# A nanobody on the surface of AseR

The nanobody covers a patch of AseR, an HTH-type transcriptional repressor from Paenibacillaceae, where helices, strands and loops meet. Much of this surface is charged, with a nonpolar cluster to one side. All structures and binding effects described here are computed predictions rather than measurements.

AseR sequence: MEKMSSFLKLVGDKTRLTILGYLKEKELCVCDLVDLLDMSQPGISQHLKKLRVAGIIQERREGTWAYFRLNPELAPYLTPIIDAIPSQAASLKKYEASRQNNCCVVEVETR

Starting nanobody: QLQLVETGGGLVKPGGSLRLSCVVSGFTFSIYYLAWVRQAPGKELEWVSTIRWSTGDTYYEDSVRGRFTISTDNAKNTLYLQMSSLKPEDTAVYYCARTYSYSSYSLRYADPWGQGTQVTVSS

Structure prediction before any mutation:
Amino acid sequence: MEKMSSFLKLVGDKTRLTILGYLKEKELCVCDLVDLLDMSQPGISQHLKKLRVAGIIQERREGTWAYFRLNPELAPYLTPIIDAIPSQAASLKKYEASRQNNCCVVEVETR
Amino acid sequence: QLQLVETGGGLVKPGGSLRLSCVVSGFTFSIYYLAWVRQAPGKELEWVSTIRWSTGDTYYEDSVRGRFTISTDNAKNTLYLQMSSLKPEDTAVYYCARTYSYSSYSLRYADPWGQGTQVTVSS
Repeated sequence: MEKMSSFLKLVGDKTRLTILGYLKEKELCVCDLVDLLDMSQPGISQHLKKLRVAGIIQERREGTWAYFRLNPELAPYLTPIIDAIPSQAASLKKYEASRQNNCCVVEVETR
Repeated sequence: QLQLVETGGGLVKPGGSLRLSCVVSGFTFSIYYLAWVRQAPGKELEWVSTIRWSTGDTYYEDSVRGRFTISTDNAKNTLYLQMSSLKPEDTAVYYCARTYSYSSYSLRYADPWGQGTQVTVSS
């Protein structure tokens, strides 16, 4: 009961739900999340830290850049909740088509 | 945890077809993307194709577009690569790998990898 309550309190935030909606699609750099949510980097980093400490997302580093993804080993009882979060796939595709920042490793769209 | 095992390689004549399989097991939540990657003798790894496990969205390297088809059968937890119009240049060891993005750059951090299956296209 306590694990579910803590999780629901954590994700009961519009910004963190939106972050998860993007991270459902692919791993993203902190710079991309800053642009996608139109928030300051310290603001985004605070939300990412809360999600990471709770084990919902994972961080990796490449040089000076931080990348984030959903924890692929997330407890199975959380899957329906994550699946119910609205996907940000359309917004992400639109952003990537017009992306201008170079602060992270550039991923080239391939087809 | 996540495990990938390739099968289906073999010897085939130019113009022939072959279907590779990659059986996926041991995952508990999200796969994100699965990719086919090949390595010809004496060459570096070459990205071939990627599929998003959850949606079926597909991506192809230009030299295989129109000849190869990536797909999944979620009921069997299996990834496929249908190869057609095979050329000697397609000779390689083919690997499946999990990636966290659809671009070829994401292969730098792909984990896990399968053991590979040999495809030889020869007369």

Numbering is sequential along each chain, with no antibody scheme. Initially, Phe29 in the binder's CDR1 rests on AseR's Pro72, Leu74, Thr79 and Ile82. Binder Tyr32, Tyr33, Arg52 and Tyr100 hydrogen-bond to the target backbone from Leu23 to Glu27, while CDR3 also reaches AseR's Glu62 and C-terminal tail. Each mutant is made from, and compared with, the template, meaning the best design so far.

## CDR1 and the edges of the site

With T28W in CDR1 and Y59D in CDR2, the modelled interface deteriorates. Thr28 only grazes AseR's Pro72, and Tyr59 lies against its Thr110. The mutant cannot be placed reliably, so the cost could come from added bulk, lost packing or both.

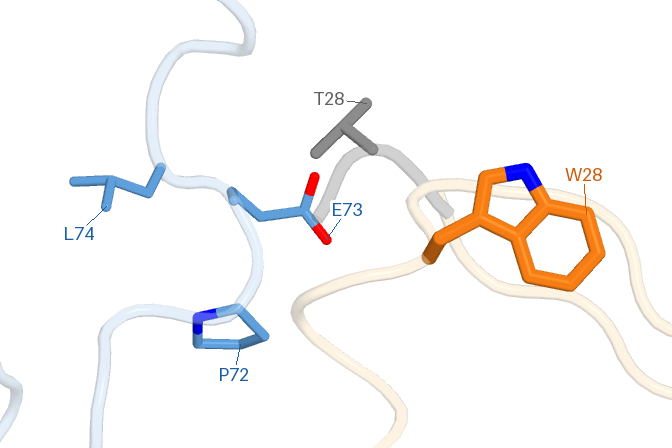
T28W on the template's pose near AseR's Pro72, Glu73 and Leu74, with the old side chain gray, the new one orange and target residues blue. Throughout, dashed lines are the polar contacts of just the one model drawn; the description keeps to bonds found in a majority of the models.

F29L paired with R108E in CDR3 makes the modelled interface deteriorate, again leaving the pose uncertain. Leucine may cover the nonpolar cluster less fully than Phe29, and glutamate could be repelled by AseR's Glu62, which Arg108 brushes.

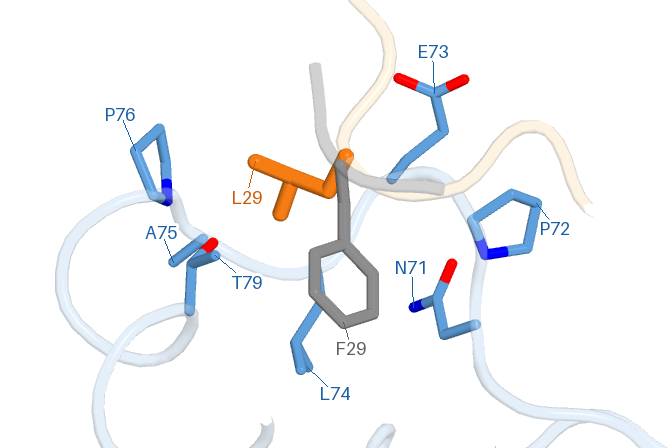
F29L on the template's pose, beside AseR's Pro72, Leu74 and Thr79.

## CDR3 and the charged surface

When I31Y, S103D and Y109G come together, the modelled interface improves. Where Ile31 has no lasting contact, Tyr31 lies against AseR's Lys24, Leu70 and Ile82 and hydrogen-bonds to its Asp83. Position 103 leaves the target's Glu107 for a salt bridge with Lys26 and contact with Val108. Gly109 gives up tyrosine's contacts with target Arg60 and Glu62, but its backbone bonds to Arg69.

The nanobody shifts, bringing its Arg98 and Tyr100 onto AseR's Pro72 and its Arg108 onto Glu62, while its Tyr32 loses some contacts. No single substitution can take the credit, and all three enter the template.

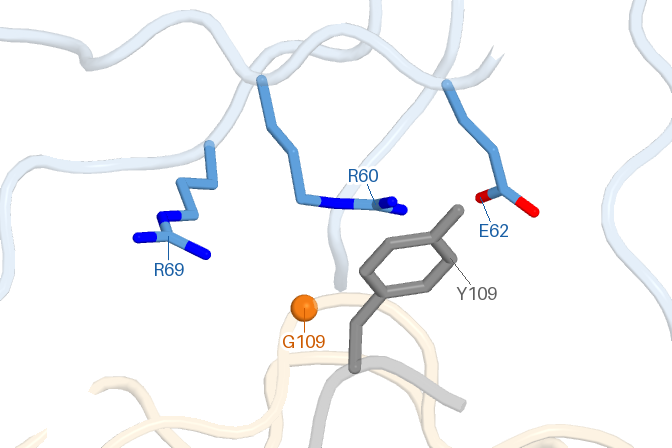
Y109G beside AseR's Arg60, Glu62 and Arg69.

The modelled interface deteriorates with R98W, Y105D and R108E. Arg98 and Arg108 form salt bridges with AseR's Glu73 and Glu62, respectively. In the altered pose, Trp98 finds no lasting partner and Glu108 sits near Glu62, while position 105 stays disengaged. Lost charge pairing is the likely cause.

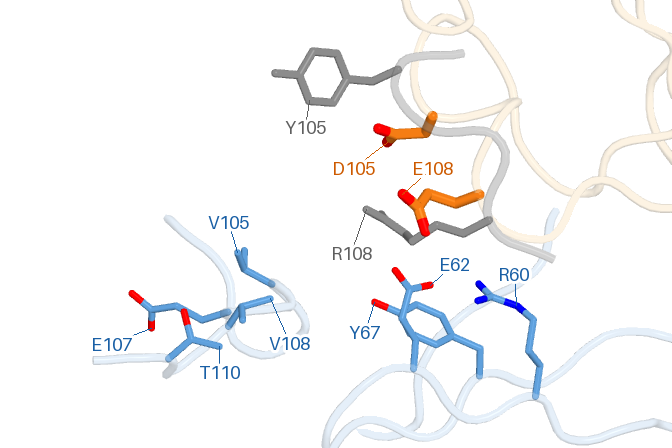
R108E and Y105D with AseR's Arg60, Glu62, Tyr67 and Glu107.

## Around AseR's Glu25 and Lys26

Combining R52Y in CDR2 with D103S causes the modelled interface to deteriorate. Tyr52 keeps arginine's hydrogen bond to the backbone of target Lys24 but loses the packing and salt bridge with Glu25. Ser103 likewise drops the bridge to target Lys26. The binder moves, and new contacts elsewhere apparently fail to compensate.

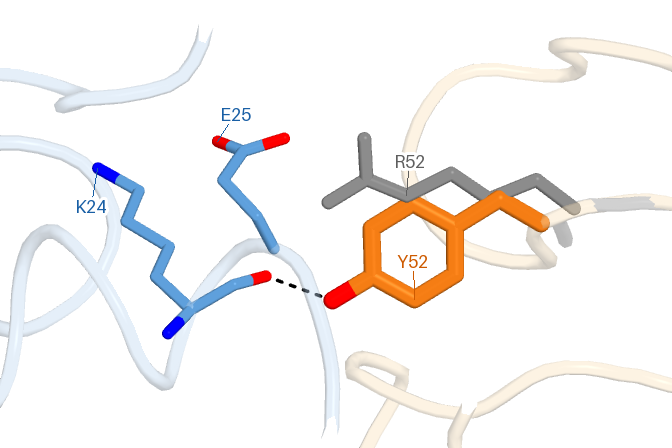
R52Y next to AseR's Lys24 and Glu25.

S101M in CDR3 is enough to make the modelled interface deteriorate. Serine skims AseR's Lys26, and methionine skims both Lys26 and Glu27, so the contacts do not explain the loss.

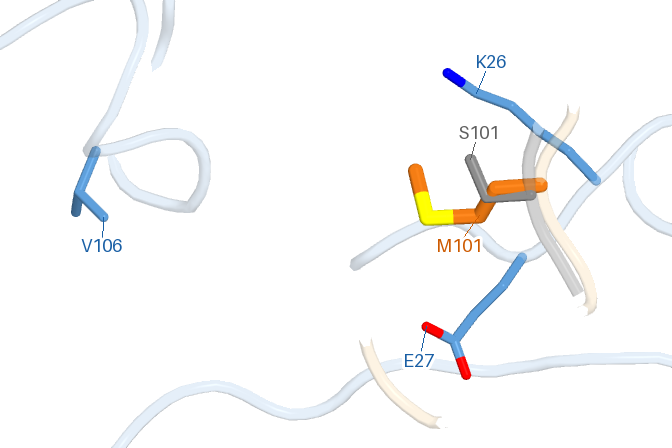
S101M near AseR's Lys26, Glu27 and Val106.

## The CDR1 and CDR3 side chains

With Y33K, R98W and R108Y, the modelled interface deteriorates sharply. These remove the tyrosine that bonds to the backbone of AseR's Glu25 and the arginines paired with its Glu73 and Glu62. No dependable pose emerges, plausibly because several polar anchors go at once.

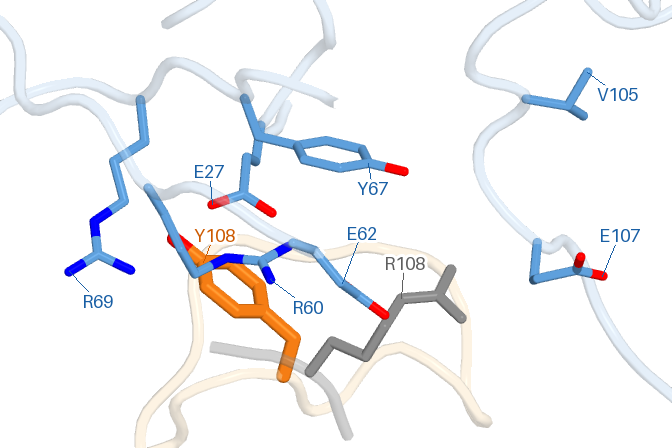
R108Y on the template's pose, near AseR's Arg60, Glu62 and Arg69.

Y105R leaves the modelled interface essentially unchanged and is not kept. Tyr105 has no persistent partner, and the arginine lands near AseR's like-charged Arg99. Binder Asp103 also approaches target Glu96, and Arg108 picks up target Val106. Position 105 seems to contribute little in this template.

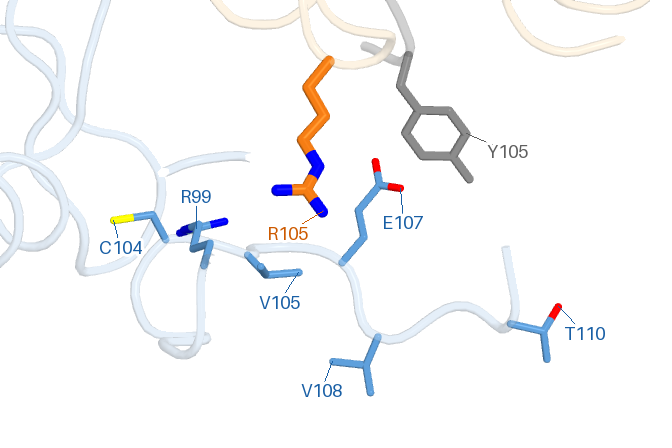
Y105R with AseR's Arg99, Cys104, Val105 and Glu107.

F29R, R98Q and Y102G together make the modelled interface deteriorate severely, and the mutant's placement is uncertain. Arginine is probably a poor match for the nonpolar cluster under Phe29. Glutamine cannot form the salt bridge to AseR's Glu73, and glycine lacks the side chain with which Tyr102 leans on target Lys26 and bonds to Glu96.

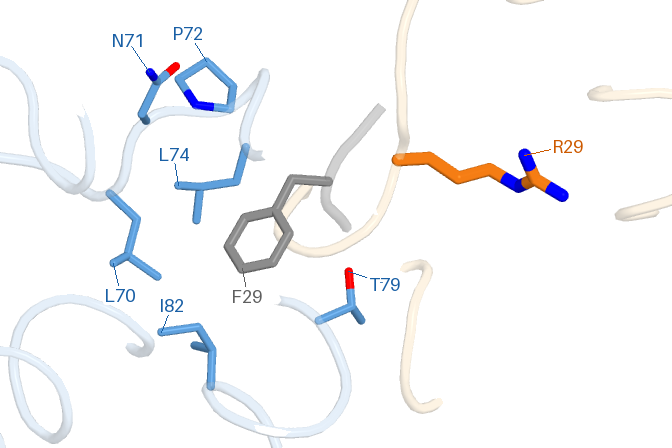
F29R among AseR's Leu70, Pro72, Leu74, Thr79 and Ile82.

L107I in CDR3 makes the modelled interface improve, and it joins the template. Neither side chain holds a contact with AseR, so direct interactions offer no explanation. The pose does shift, perhaps because the β-branched isoleucine changes how the loop sits.

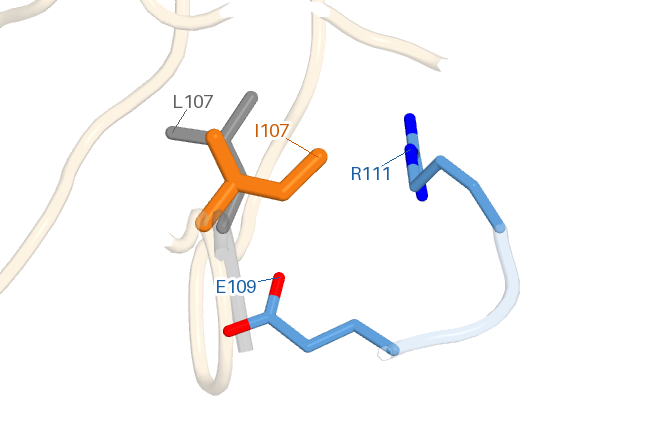
L107I with AseR's Glu109 and Arg111.

The modelled interface deteriorates markedly under S101D and I107D. Ser101 only brushes AseR's Lys26, and Ile107 has no regular partner, yet the mutant lacks a reliable pose. The extra negative charges might disturb the loop or be repelled by the target's glutamates.

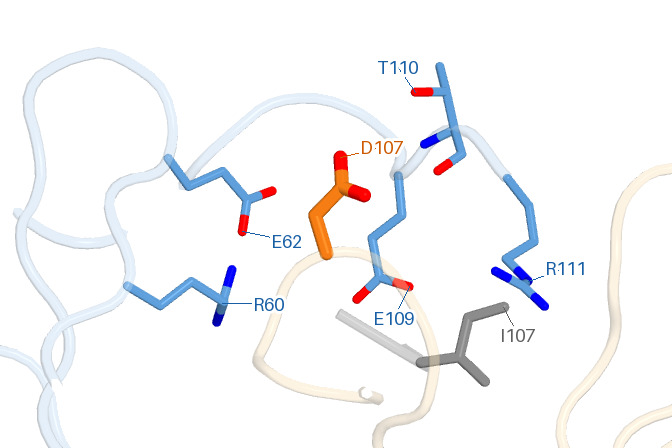
I107D on the template's pose, near AseR's Arg60, Glu62 and Glu109.

For R52Y, S106T and I107E, the modelled interface deteriorates steeply, with no trustworthy placement. Tyrosine cannot keep Arg52's salt bridge to AseR's Glu25. Ser106 and Ile107 have no stable target contacts to lose, although an acid at 107 may again contribute.

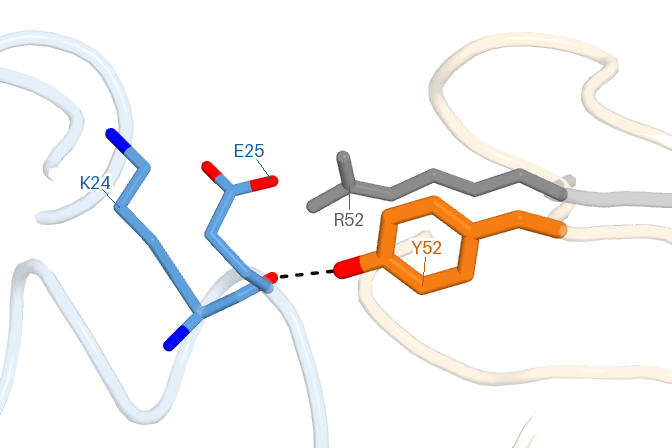
R52Y beside AseR's Lys24 and Glu25.

## CDR3 between the strands and AseR's Glu96

Y102L with R108E makes the modelled interface deteriorate greatly. Leucine cannot reproduce Tyr102's hydrogen bond to AseR's Glu96, and an acid replaces the arginine lying against its Glu62 and Val106. Either could matter, but the mutant's pose is too uncertain to show new contacts.

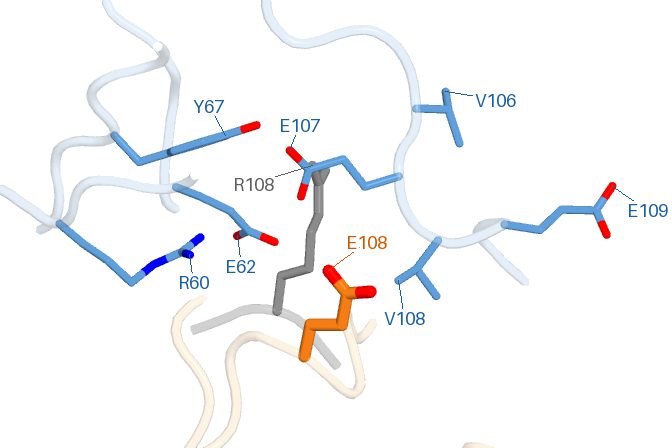
R108E near AseR's Arg60, Glu62 and Val106.

With G109I alone, the modelled interface deteriorates. Isoleucine gains contact with AseR's Glu27 but loses glycine's backbone hydrogen bond to its Arg69. A small, flexible residue may let CDR3 settle better here, which also fits the earlier gain when Tyr109 is among the residues replaced.

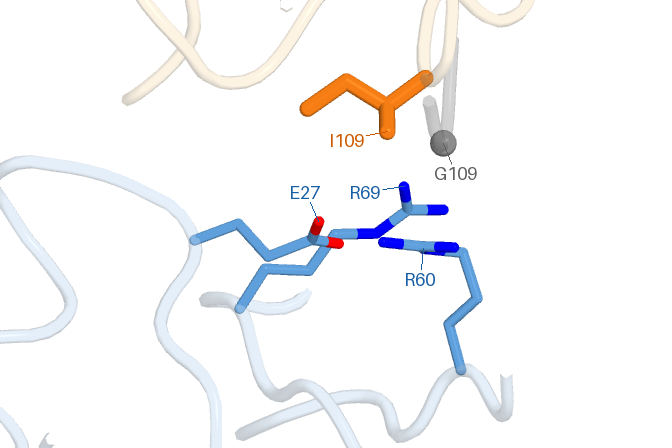
G109I with AseR's Glu27, Arg60 and Arg69.

Under R98P, S101P and S106K, the modelled interface deteriorates drastically. The arginine that meets AseR's Pro72 and Glu73 is gone, while the serines have little contact to surrender. The prolines may also distort CDR3, though no reliable pose is available to confirm this.

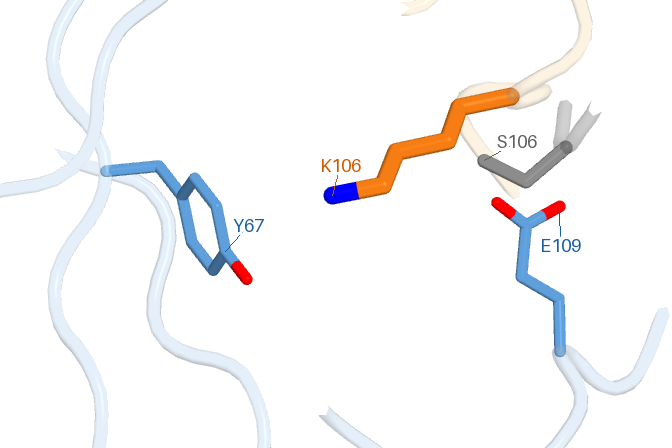
S106K on the template's pose, near AseR's Tyr67 and Glu109.

Y102R and S106N make the modelled interface deteriorate sharply. Arg102 forms a salt bridge with AseR's Glu96 but abandons tyrosine's packing on Lys26. Asn106 merely grazes target Glu27, Arg60 and Tyr67, where serine has no lasting contact. Charge pairing may be a poor substitute for the aromatic ring, although the two substitutions are not separated.

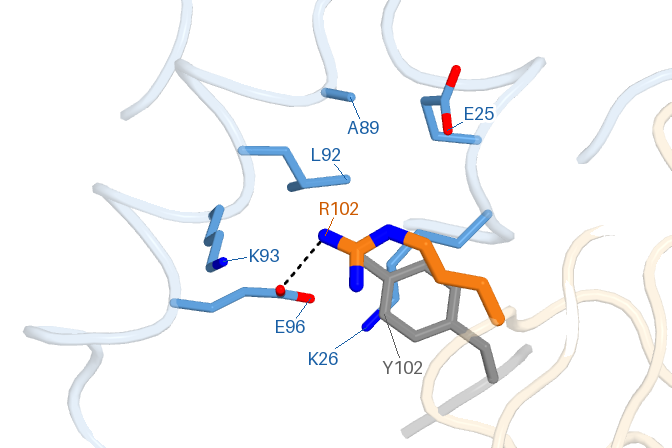
Y102R with AseR's Glu25, Lys26 and Glu96.

## CDR1 and the nonpolar cluster

With S30A and Y31I, the modelled interface improves, and both pass into the template. Ser30's glancing contact with AseR's Thr79 disappears, as do Tyr31's packing and its bond to target Asp83. Neither replacement engages the target steadily.

The gain may instead come from the shifted pose. Binder Phe27 reaches AseR's Pro76, Phe29 adds target Leu78, and Tyr32 regains its bond to the backbone of target Leu23, although Gly109 loses its bond to Arg69.

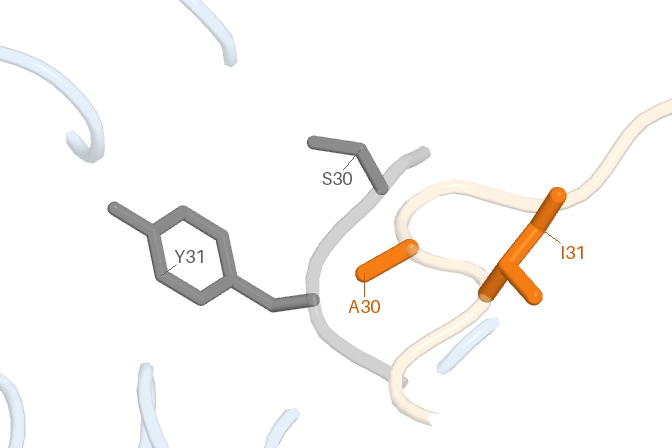
Y31I and S30A, with the earlier binder superimposed on the new pose.

F29L combined with Y100N makes the modelled interface deteriorate severely, leaving no dependable pose. Phe29 spreads across the nonpolar cluster, and Tyr100 lies against AseR's Glu27 and Arg69. Smaller side chains probably lose packing that supports their backbone hydrogen bonds to target Pro72 and Glu27, respectively.

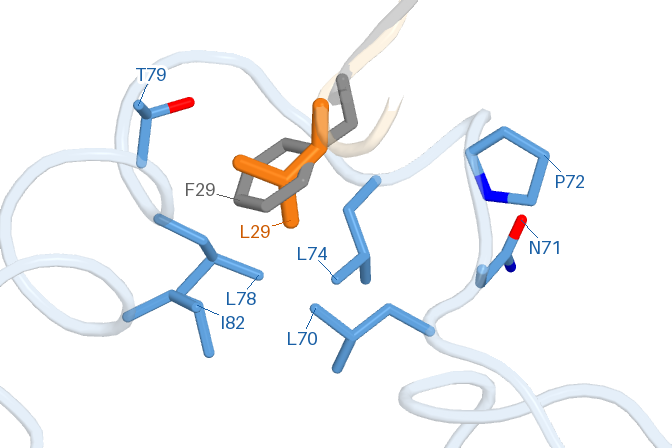
F29L among AseR's Pro72, Leu74, Leu78, Thr79 and Ile82.

## The whole interface

The best design in the series carries S30A, S103D, L107I and Y109G, with isoleucine back at 31. Its modelled interface improves greatly on the start, and is predicted with moderate confidence.

Best design: QLQLVETGGGLVKPGGSLRLSCVVSGFTFAIYYLAWVRQAPGKELEWVSTIRWSTGDTYYEDSVRGRFTISTDNAKNTLYLQMSSLKPEDTAVYYCARTYSYDSYSIRGADPWGQGTQVTVSS

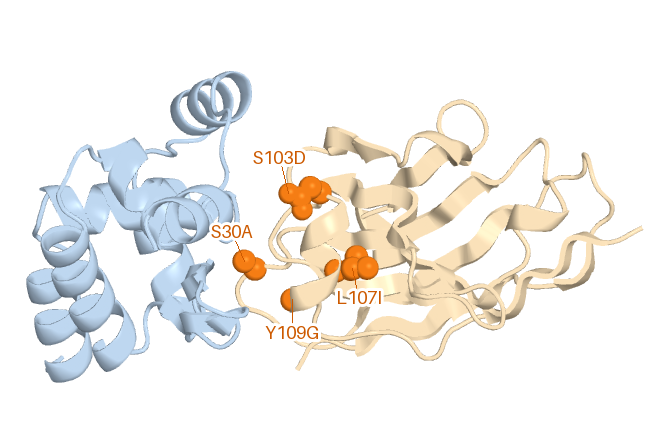
The whole complex, with AseR pale blue, the nanobody pale orange and side chains that differ from the start as orange spheres.

The predictions favor a binder with phenylalanine at 29 over AseR's nonpolar cluster, flanked by Phe27 on target Pro76. Binder tyrosines at 32, 33 and 100 hydrogen-bond along the target backbone from Leu23 to Glu27, and another at 102 spans target Lys26 and Glu96. Arginines at 52 and 108 complement AseR's Glu25 and Glu62. Most of these preferences rest on contacts and combined substitutions, whereas single substitutions support serine over methionine at 101, isoleucine over leucine at 107, and glycine over isoleucine at 109.

The same predictions argue against replacing the aromatics at 29, 100 and 102 or the arginine at 98, placing acids at 101, 107 or 108, and putting prolines at 98 and 101, though each is seen only in combination. An added contact or salt bridge is not enough by itself: the favored binder keeps its aromatic packing, backbone hydrogen bonds and charge pairing in place together.